Student: The target is a DUF1488 family protein from Lichenibacterium: MPLKPTRLPAEEERFEVRFIMREGEEEVDCFVDESAIEDLDGGEDDALVERFGRHRALFEAIASWLHDEGEIPRVELHHVVQFRER

The starting design is an antibody Fv, numbered sequentially along each chain: VH: QVHLVQSGSELKKPGASVKVSCKASGYSITDYSMKWVRQAPGQGLEWMGWIRAGFGLTAYAQGFTGRFVFSLDTSVDTAFLEISSLKTEDTGIYYCATSAPEIDSSGDYYVVPHAVWGRGTLVTVSS VL: QSVLTQPPSASGTPGQSVNISCSGSSSNIGRNYVYWYQQLPGTAPKLLIYRNNKRPSGVPDRFSGSKSDTSASLAISGLRSEDEADYYCATTDDSSMILLFGGGTKLTVL

Modelled complex:
């Protein structure tokens, strides 16, 4: 897996969570949209970033997959579905 | 290190089928998706879609959602493109391409997307 | 399908610089990585630039890429006769994970 996790905190934005991963010394912005998080951790009163945090390892794996395929690592619901079917 | 070897040229009549192969070496085809690109004579490049190992993981670009089928044989690291009911407008060069790992001079590992291409397979469809 | 627009041709003299433009939209270049390919006559495409501005191993640093808003540019400095080729930009369409190629630019080195 070429993207590596960081200890940097994730940040909640309006409809997504932004988090940082690393390729070598380079920091890479990664994103997970609200619908992908809701699919895995839906309907609760917790903040989006807290719900993301409970599934962070999975979203990091998907972001790394997208990045390796040449995509901006912006995780959307259909990527979660595709990744689980592999 | 990573390279893709494609099958030889094909000459076909309209209505026939063709199956182009793309054998990978230096990596497993389960590591990255295999992409297919068409180039008609004298024309630009056209991205056809991709296939990745795993159940149900294919995507076809608009215009390639019918007579074009991608498949893999992971036991021999070979991808295939099959075109059925060939038409004269299917004439062109068909390329396979994939991502490749690289190691820089510092020893850092990274992936270069869409980096490795086969030399292409000319498919000619004429009556 | 979205369209990436490149000039159909460009030219320069040996030793000079040339820029090849690629115009797209907010749904493609505006939110996705840009790639550049060189295609010498009778050969497969060769990746020159990936993820907007990075060079694969073996690509000389006289090739450079940049992106601003919905446009991208390939710069070639120190032109050589062997740079005479077709050049294609590519990016992902919005949500498809399928690349979209520009129409190509034929570079002539005079």

How does it sit on the target?

Tutor: All structures and binding effects here are inferred by computation, not observed. The antibody centres on target residues H67 to I72, where a helix runs into a loop. Heavy-chain S33, K35 and H114 converge on target E69, while light-chain Y33, Y35 and T92 cover the loop. To one side, light-chain R51 and K54 form salt bridges with target E23 and E26.

Student: What does S to H at heavy-chain position 33 do?

Tutor: This CDR-H1 serine hydrogen-bonds to target E69 through both side chain and backbone. The replacement brings a predicted gain and becomes the template, the design on which further variants build. Histidine keeps the backbone bond, rests against target E69 and W65, and hydrogen-bonds to W65. Its polar ring probably helps by spanning both residues.

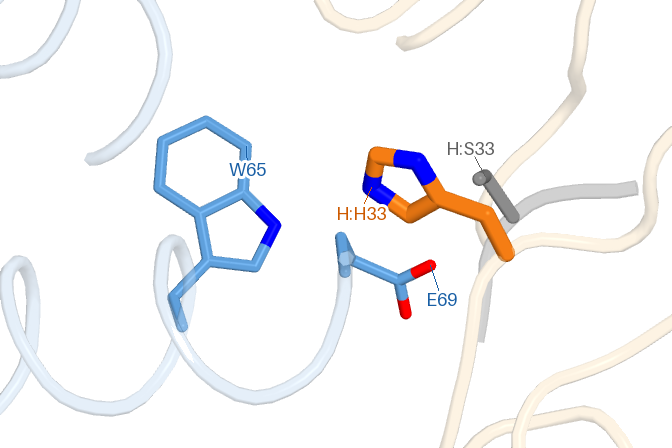
S to H at heavy-chain position 33, with the old side chain gray, the new one orange, and target W65 and E69 blue. These views use one predicted model apiece and draw its polar contacts as dashes; the description keeps to bonds found in a majority of the models.

Student: And S to N at heavy-chain position 99?

Tutor: The serine, in CDR-H3, hydrogen-bonds to the backbone of target D68. Predicted binding is about the same, so the template stays. Asparagine keeps that bond and adds one to target E69, but heavy-chain Y32 loses contact with D68, perhaps cancelling the benefit.

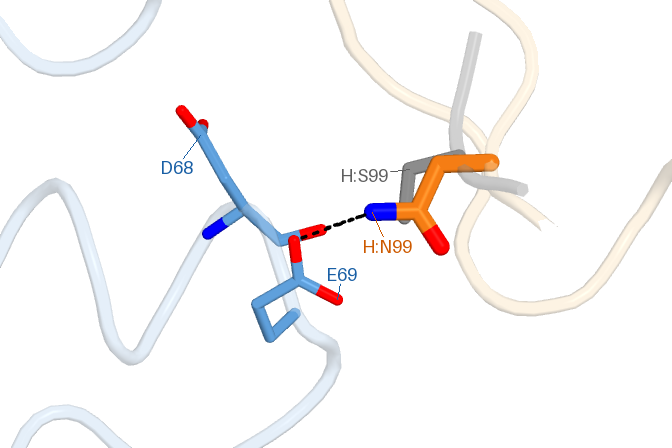
S to N at heavy-chain position 99, with target D68 and E69.

Student: What about combining R to K at heavy-chain position 52, F to M at heavy-chain position 55 and Y to V at light-chain position 35?

Tutor: Heavy-chain R52 lies near the similarly charged target R86, heavy-chain F55 grazes target E85 and R86, and light-chain Y35 hydrogen-bonds to the backbone of target G70. The predicted loss is large. The variant cannot be placed reliably on the target. Removing the tyrosine's bond may matter, but no single replacement can be blamed.

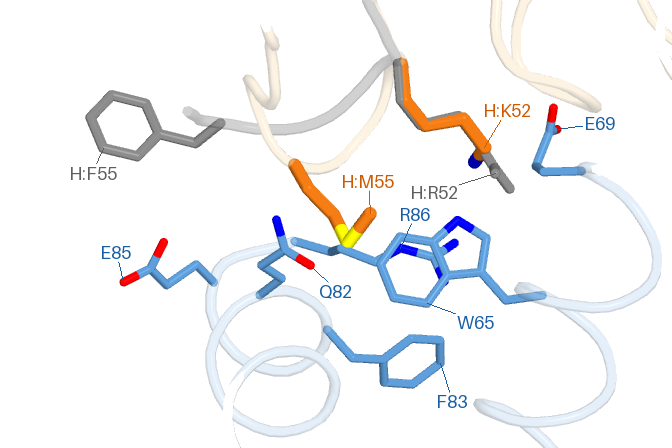
R to K and F to M at heavy-chain positions 52 and 55, overlaid on the template's pose near target W65, E85 and R86.

Student: How does G to E at heavy-chain position 54 fare?

Tutor: This CDR-H2 glycine has no lasting contact with the target. Predicted affinity is essentially unchanged, and glycine stays. Although heavy-chain R52 now leans on target W65, the glutamate finds no partner, which probably explains its neutrality.

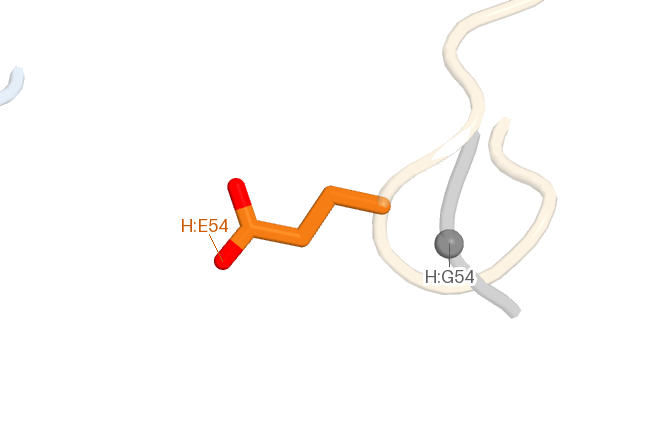
G to E at heavy-chain position 54, with no target residue near enough to draw.

Student: What happens with S to A at heavy-chain position 99?

Tutor: This is the serine bonded to the backbone of target D68. Predicted binding is weaker, so it stays. Alanine only brushes D68, though light-chain M97 gains a backbone hydrogen bond to target E71. Since asparagine keeps the D68 bond and is tolerated, losing that bond is the likely cost.

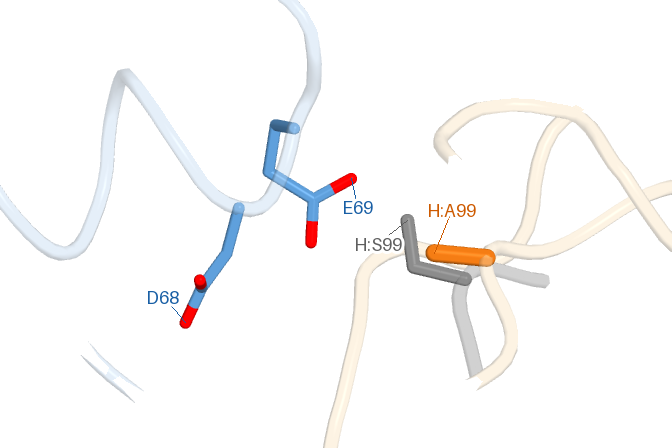
S to A at heavy-chain position 99, with target D68 and E69.

Student: And Y to V at light-chain position 33?

Tutor: This CDR-L1 tyrosine lies against target E71 and I72. The replacement is expected to reduce affinity sharply and is dropped. No dependable pose emerges, but valine is plausibly too short to cover the loop as the ring does.

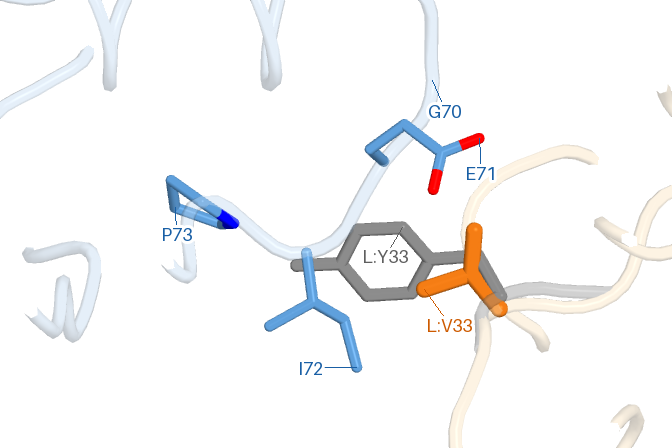
Y to V at light-chain position 33, overlaid on the template's pose beside target G70, E71, I72 and P73.

Student: What about T to W at light-chain position 92?

Tutor: The threonine, in CDR-L3, touches target E71 and hydrogen-bonds to it. Predicted binding is far weaker, so threonine remains. The variant's placement is uncertain; tryptophan may be too bulky for a spot suited to a small hydroxyl side chain.

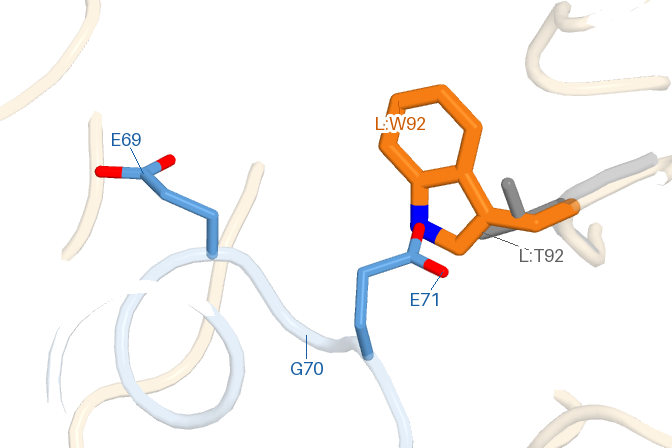
T to W at light-chain position 92, overlaid on the template's pose beside target E69, G70 and E71.

Student: What does N to R at light-chain position 32 do?

Tutor: The asparagine only skims target E71 and I72. The result is a large predicted loss, and the template holds. Arginine forms a salt bridge with E71, so the contacts do not explain the loss. An added charge pair is evidently no guarantee.

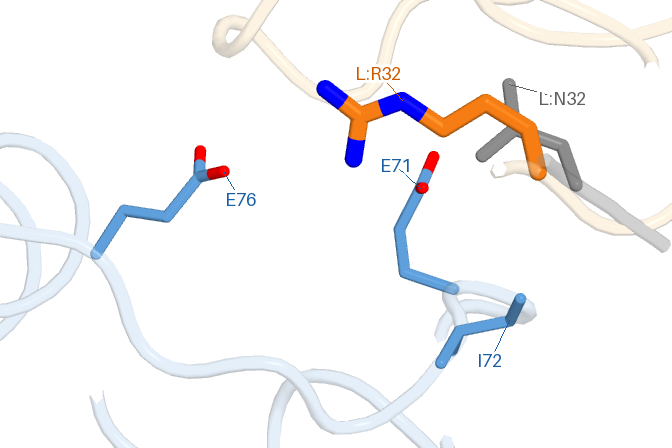
N to R at light-chain position 32, with target E71, I72 and E76.

Student: Suppose Y to L at heavy-chain position 32 comes with K to R at light-chain position 54 and S to T at light-chain position 95?

Tutor: The tyrosine rests on target D68, the lysine pairs with target E26, and the serine lightly meets target E76, H78 and H79. Together the replacements are expected to reduce affinity greatly, and none is kept. With no trustworthy pose and no separate variants, the cause is unresolved.

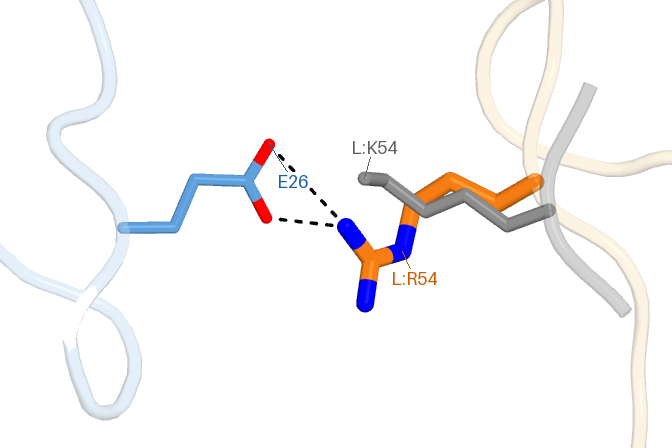
K to R at light-chain position 54, with target E26.

Student: How about H to E at heavy-chain position 33?

Tutor: The histidine contacts and hydrogen-bonds to target W65 and E69. This variant shows a predicted loss, so histidine stays. Glutamate keeps the backbone bond but gives up W65 and puts negative charge beside E69. Among other shifts, light-chain T92 loses its bond to target E71. Repulsion and the missing ring are likely causes.

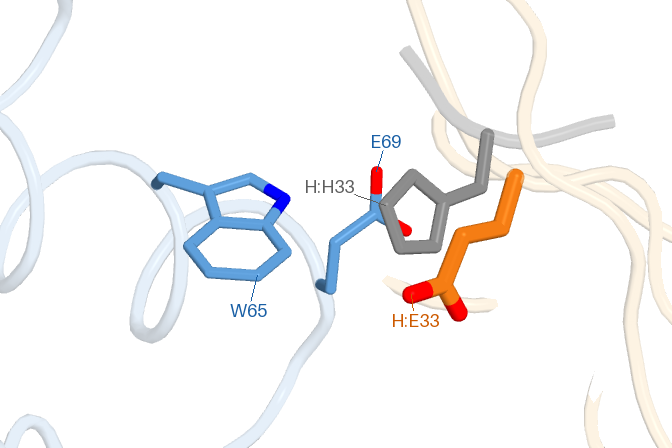
H to E at heavy-chain position 33, with target W65 and E69.

Student: And Y to E at heavy-chain position 109?

Tutor: This CDR-H3 tyrosine makes only glancing contact with target P2, E23 and G24. Predicted binding is stronger, and the variant becomes the template. Glutamate itself just grazes E23 and G24, while light-chain R31 gains a backbone hydrogen bond to target R74. The local contacts offer no clear explanation.

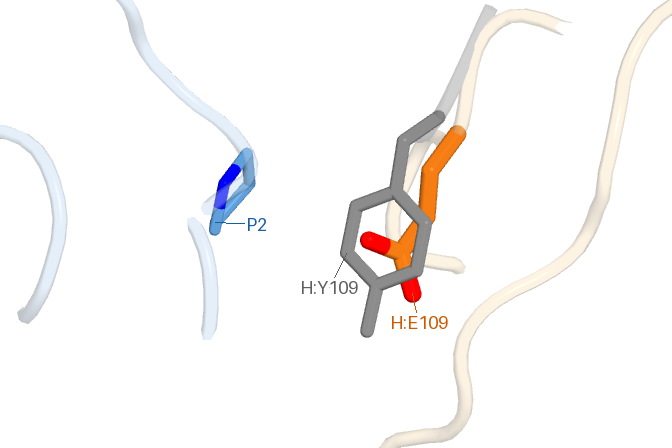
Y to E at heavy-chain position 109, with target P2.

Student: What of F to L at position 55, S to D at position 99 and Y to T at position 110, all heavy-chain?

Tutor: In this template the phenylalanine sits against target R86, the serine bonds to the backbone of target D68, and the tyrosine lies on target E23. Predicted binding is much weaker, and the set is discarded. No reliable complex is modelled. Aspartate might be repelled by target D68 and E69, but losing either ring could also matter.

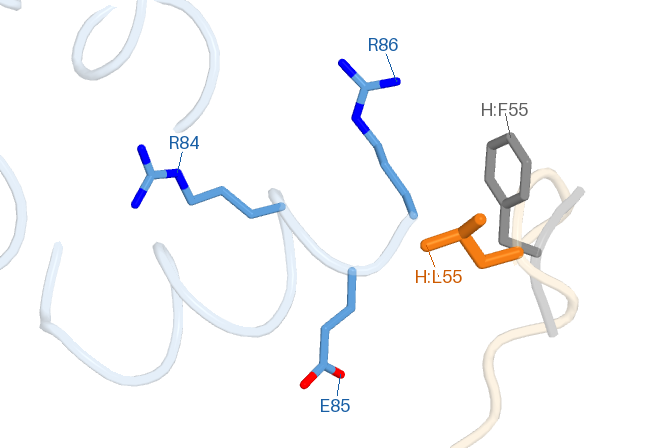
F to L at heavy-chain position 55, overlaid on the template's pose beside target R84, E85 and R86.

Student: What does S to N at heavy-chain position 99 do on this template?

Tutor: The serine still bonds to the backbone of target D68. Again there is no appreciable predicted change, and serine stays. Asparagine keeps that bond and adds one to target E69, possibly offset as heavy-chain Y32 leaves D68 and light-chain R31 loses its salt bridge with target E76.

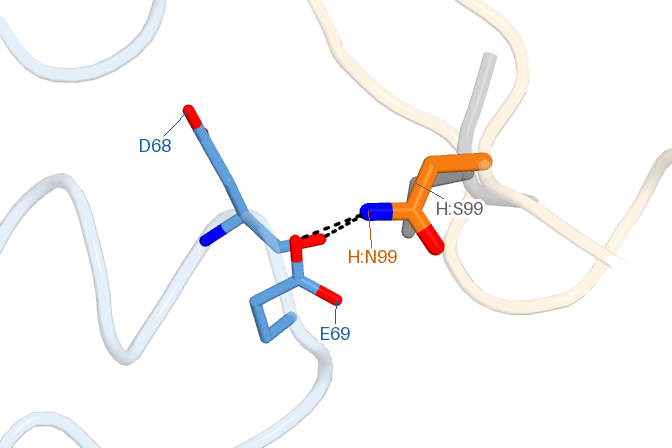
S to N at heavy-chain position 99, beside target D68 and E69.

Student: And I to F at light-chain position 98?

Tutor: The isoleucine scarcely reaches target E71. Predicted binding holds about level, leaving the template unchanged. Phenylalanine is just as peripheral, so its ring seems to offer little, and light-chain T92 loses its hydrogen bond to E71.

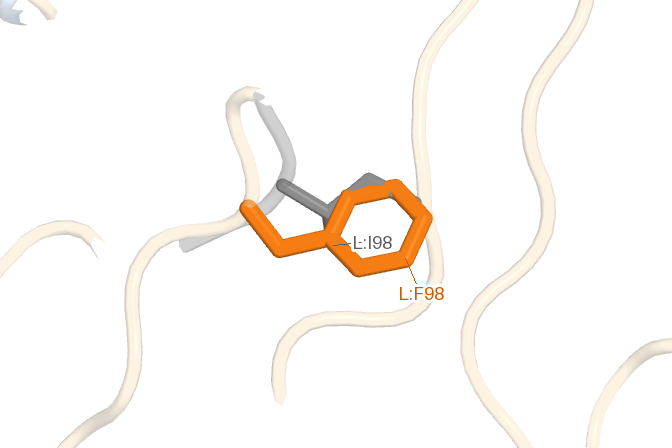
I to F at light-chain position 98, with no target residue near enough to draw.

Student: What about L to V at heavy-chain position 57, P to K at heavy-chain position 101 and D to H at light-chain position 94?

Tutor: The leucine touches target Q82, the proline has no persistent contact, and the aspartate brushes target H78. The combination is expected to enhance affinity and becomes the template. Valine now meets target E85, and lysine reaches target P2. Histidine nestles among target L66, E71, R74, E76 and H79, hydrogen-bonding to E71, to the backbone of R74 and, through its own backbone, to H79.

Nearby, light-chain S95 gains a backbone bond to target H78, while light-chain R31 loses its links to R74 and E76. Exchanging an acid for a polar ring beside these glutamates plausibly helps, but the credit cannot be divided among the replacements.

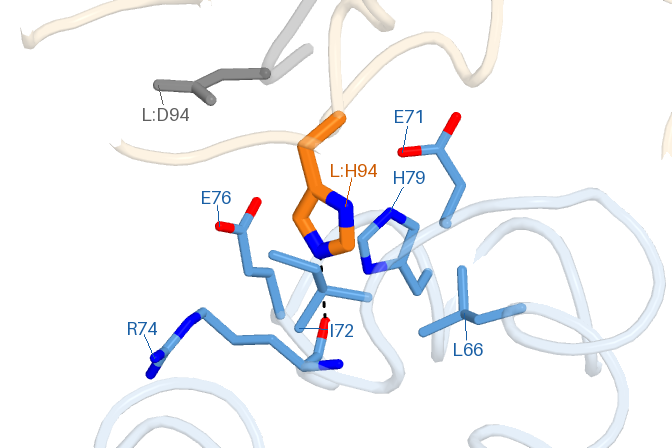
D to H at light-chain position 94, with target L66, E71, I72, R74, E76 and H79.

Student: Which design comes out best overall?

Tutor: That one, with predicted binding far stronger than at the start and a confidently modelled interface. It carries heavy-chain H33, V57, K101 and E109, plus light-chain H94: VH: QVHLVQSGSELKKPGASVKVSCKASGYSITDYHMKWVRQAPGQGLEWMGWIRAGFGVTAYAQGFTGRFVFSLDTSVDTAFLEISSLKTEDTGIYYCATSAKEIDSSGDEYVVPHAVWGRGTLVTVSS VL: QSVLTQPPSASGTPGQSVNISCSGSSSNIGRNYVYWYQQLPGTAPKLLIYRNNKRPSGVPDRFSGSKSDTSASLAISGLRSEDEADYYCATTDHSSMILLFGGGTKLTVL

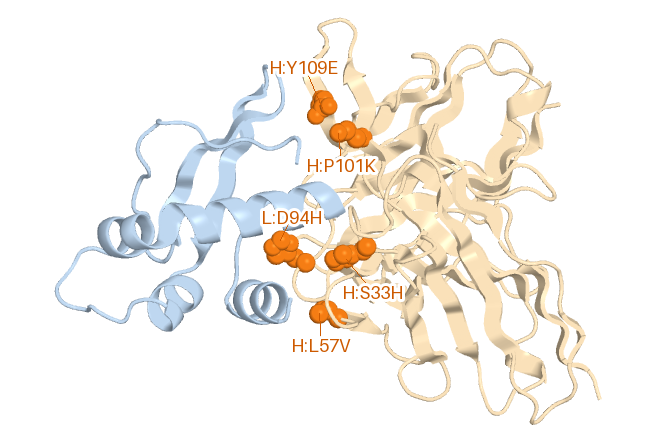
The whole final complex, with the target pale blue, the binder pale orange and side chains that differ from the start as orange spheres.

Student: So what does this target want from a binder?

Tutor: The predictions favor rings and well-placed hydrogen bonds around target W65 to I72. That means histidine at heavy-chain position 33, a small neutral hydrogen-bond donor at heavy-chain position 99, an aromatic ring at light-chain position 33 and a compact side chain at light-chain position 92. Histidine at light-chain position 94 and tyrosine at light-chain position 35 also look useful, though neither is assessed alone. The best design retains salt bridges from heavy-chain K35 and light-chain R51 and K54 to target E69, E23 and E26, respectively. At the edge, glutamate is favored over tyrosine at heavy-chain position 109, for unclear reasons.

The predictions argue against placing an acid beside target E69, removing the bond to the backbone of target D68, shrinking light-chain Y33 or putting a bulky ring at light-chain position 92. Acidic as this surface is, they also disfavor arginine at light-chain position 32, so fit appears to matter alongside charge.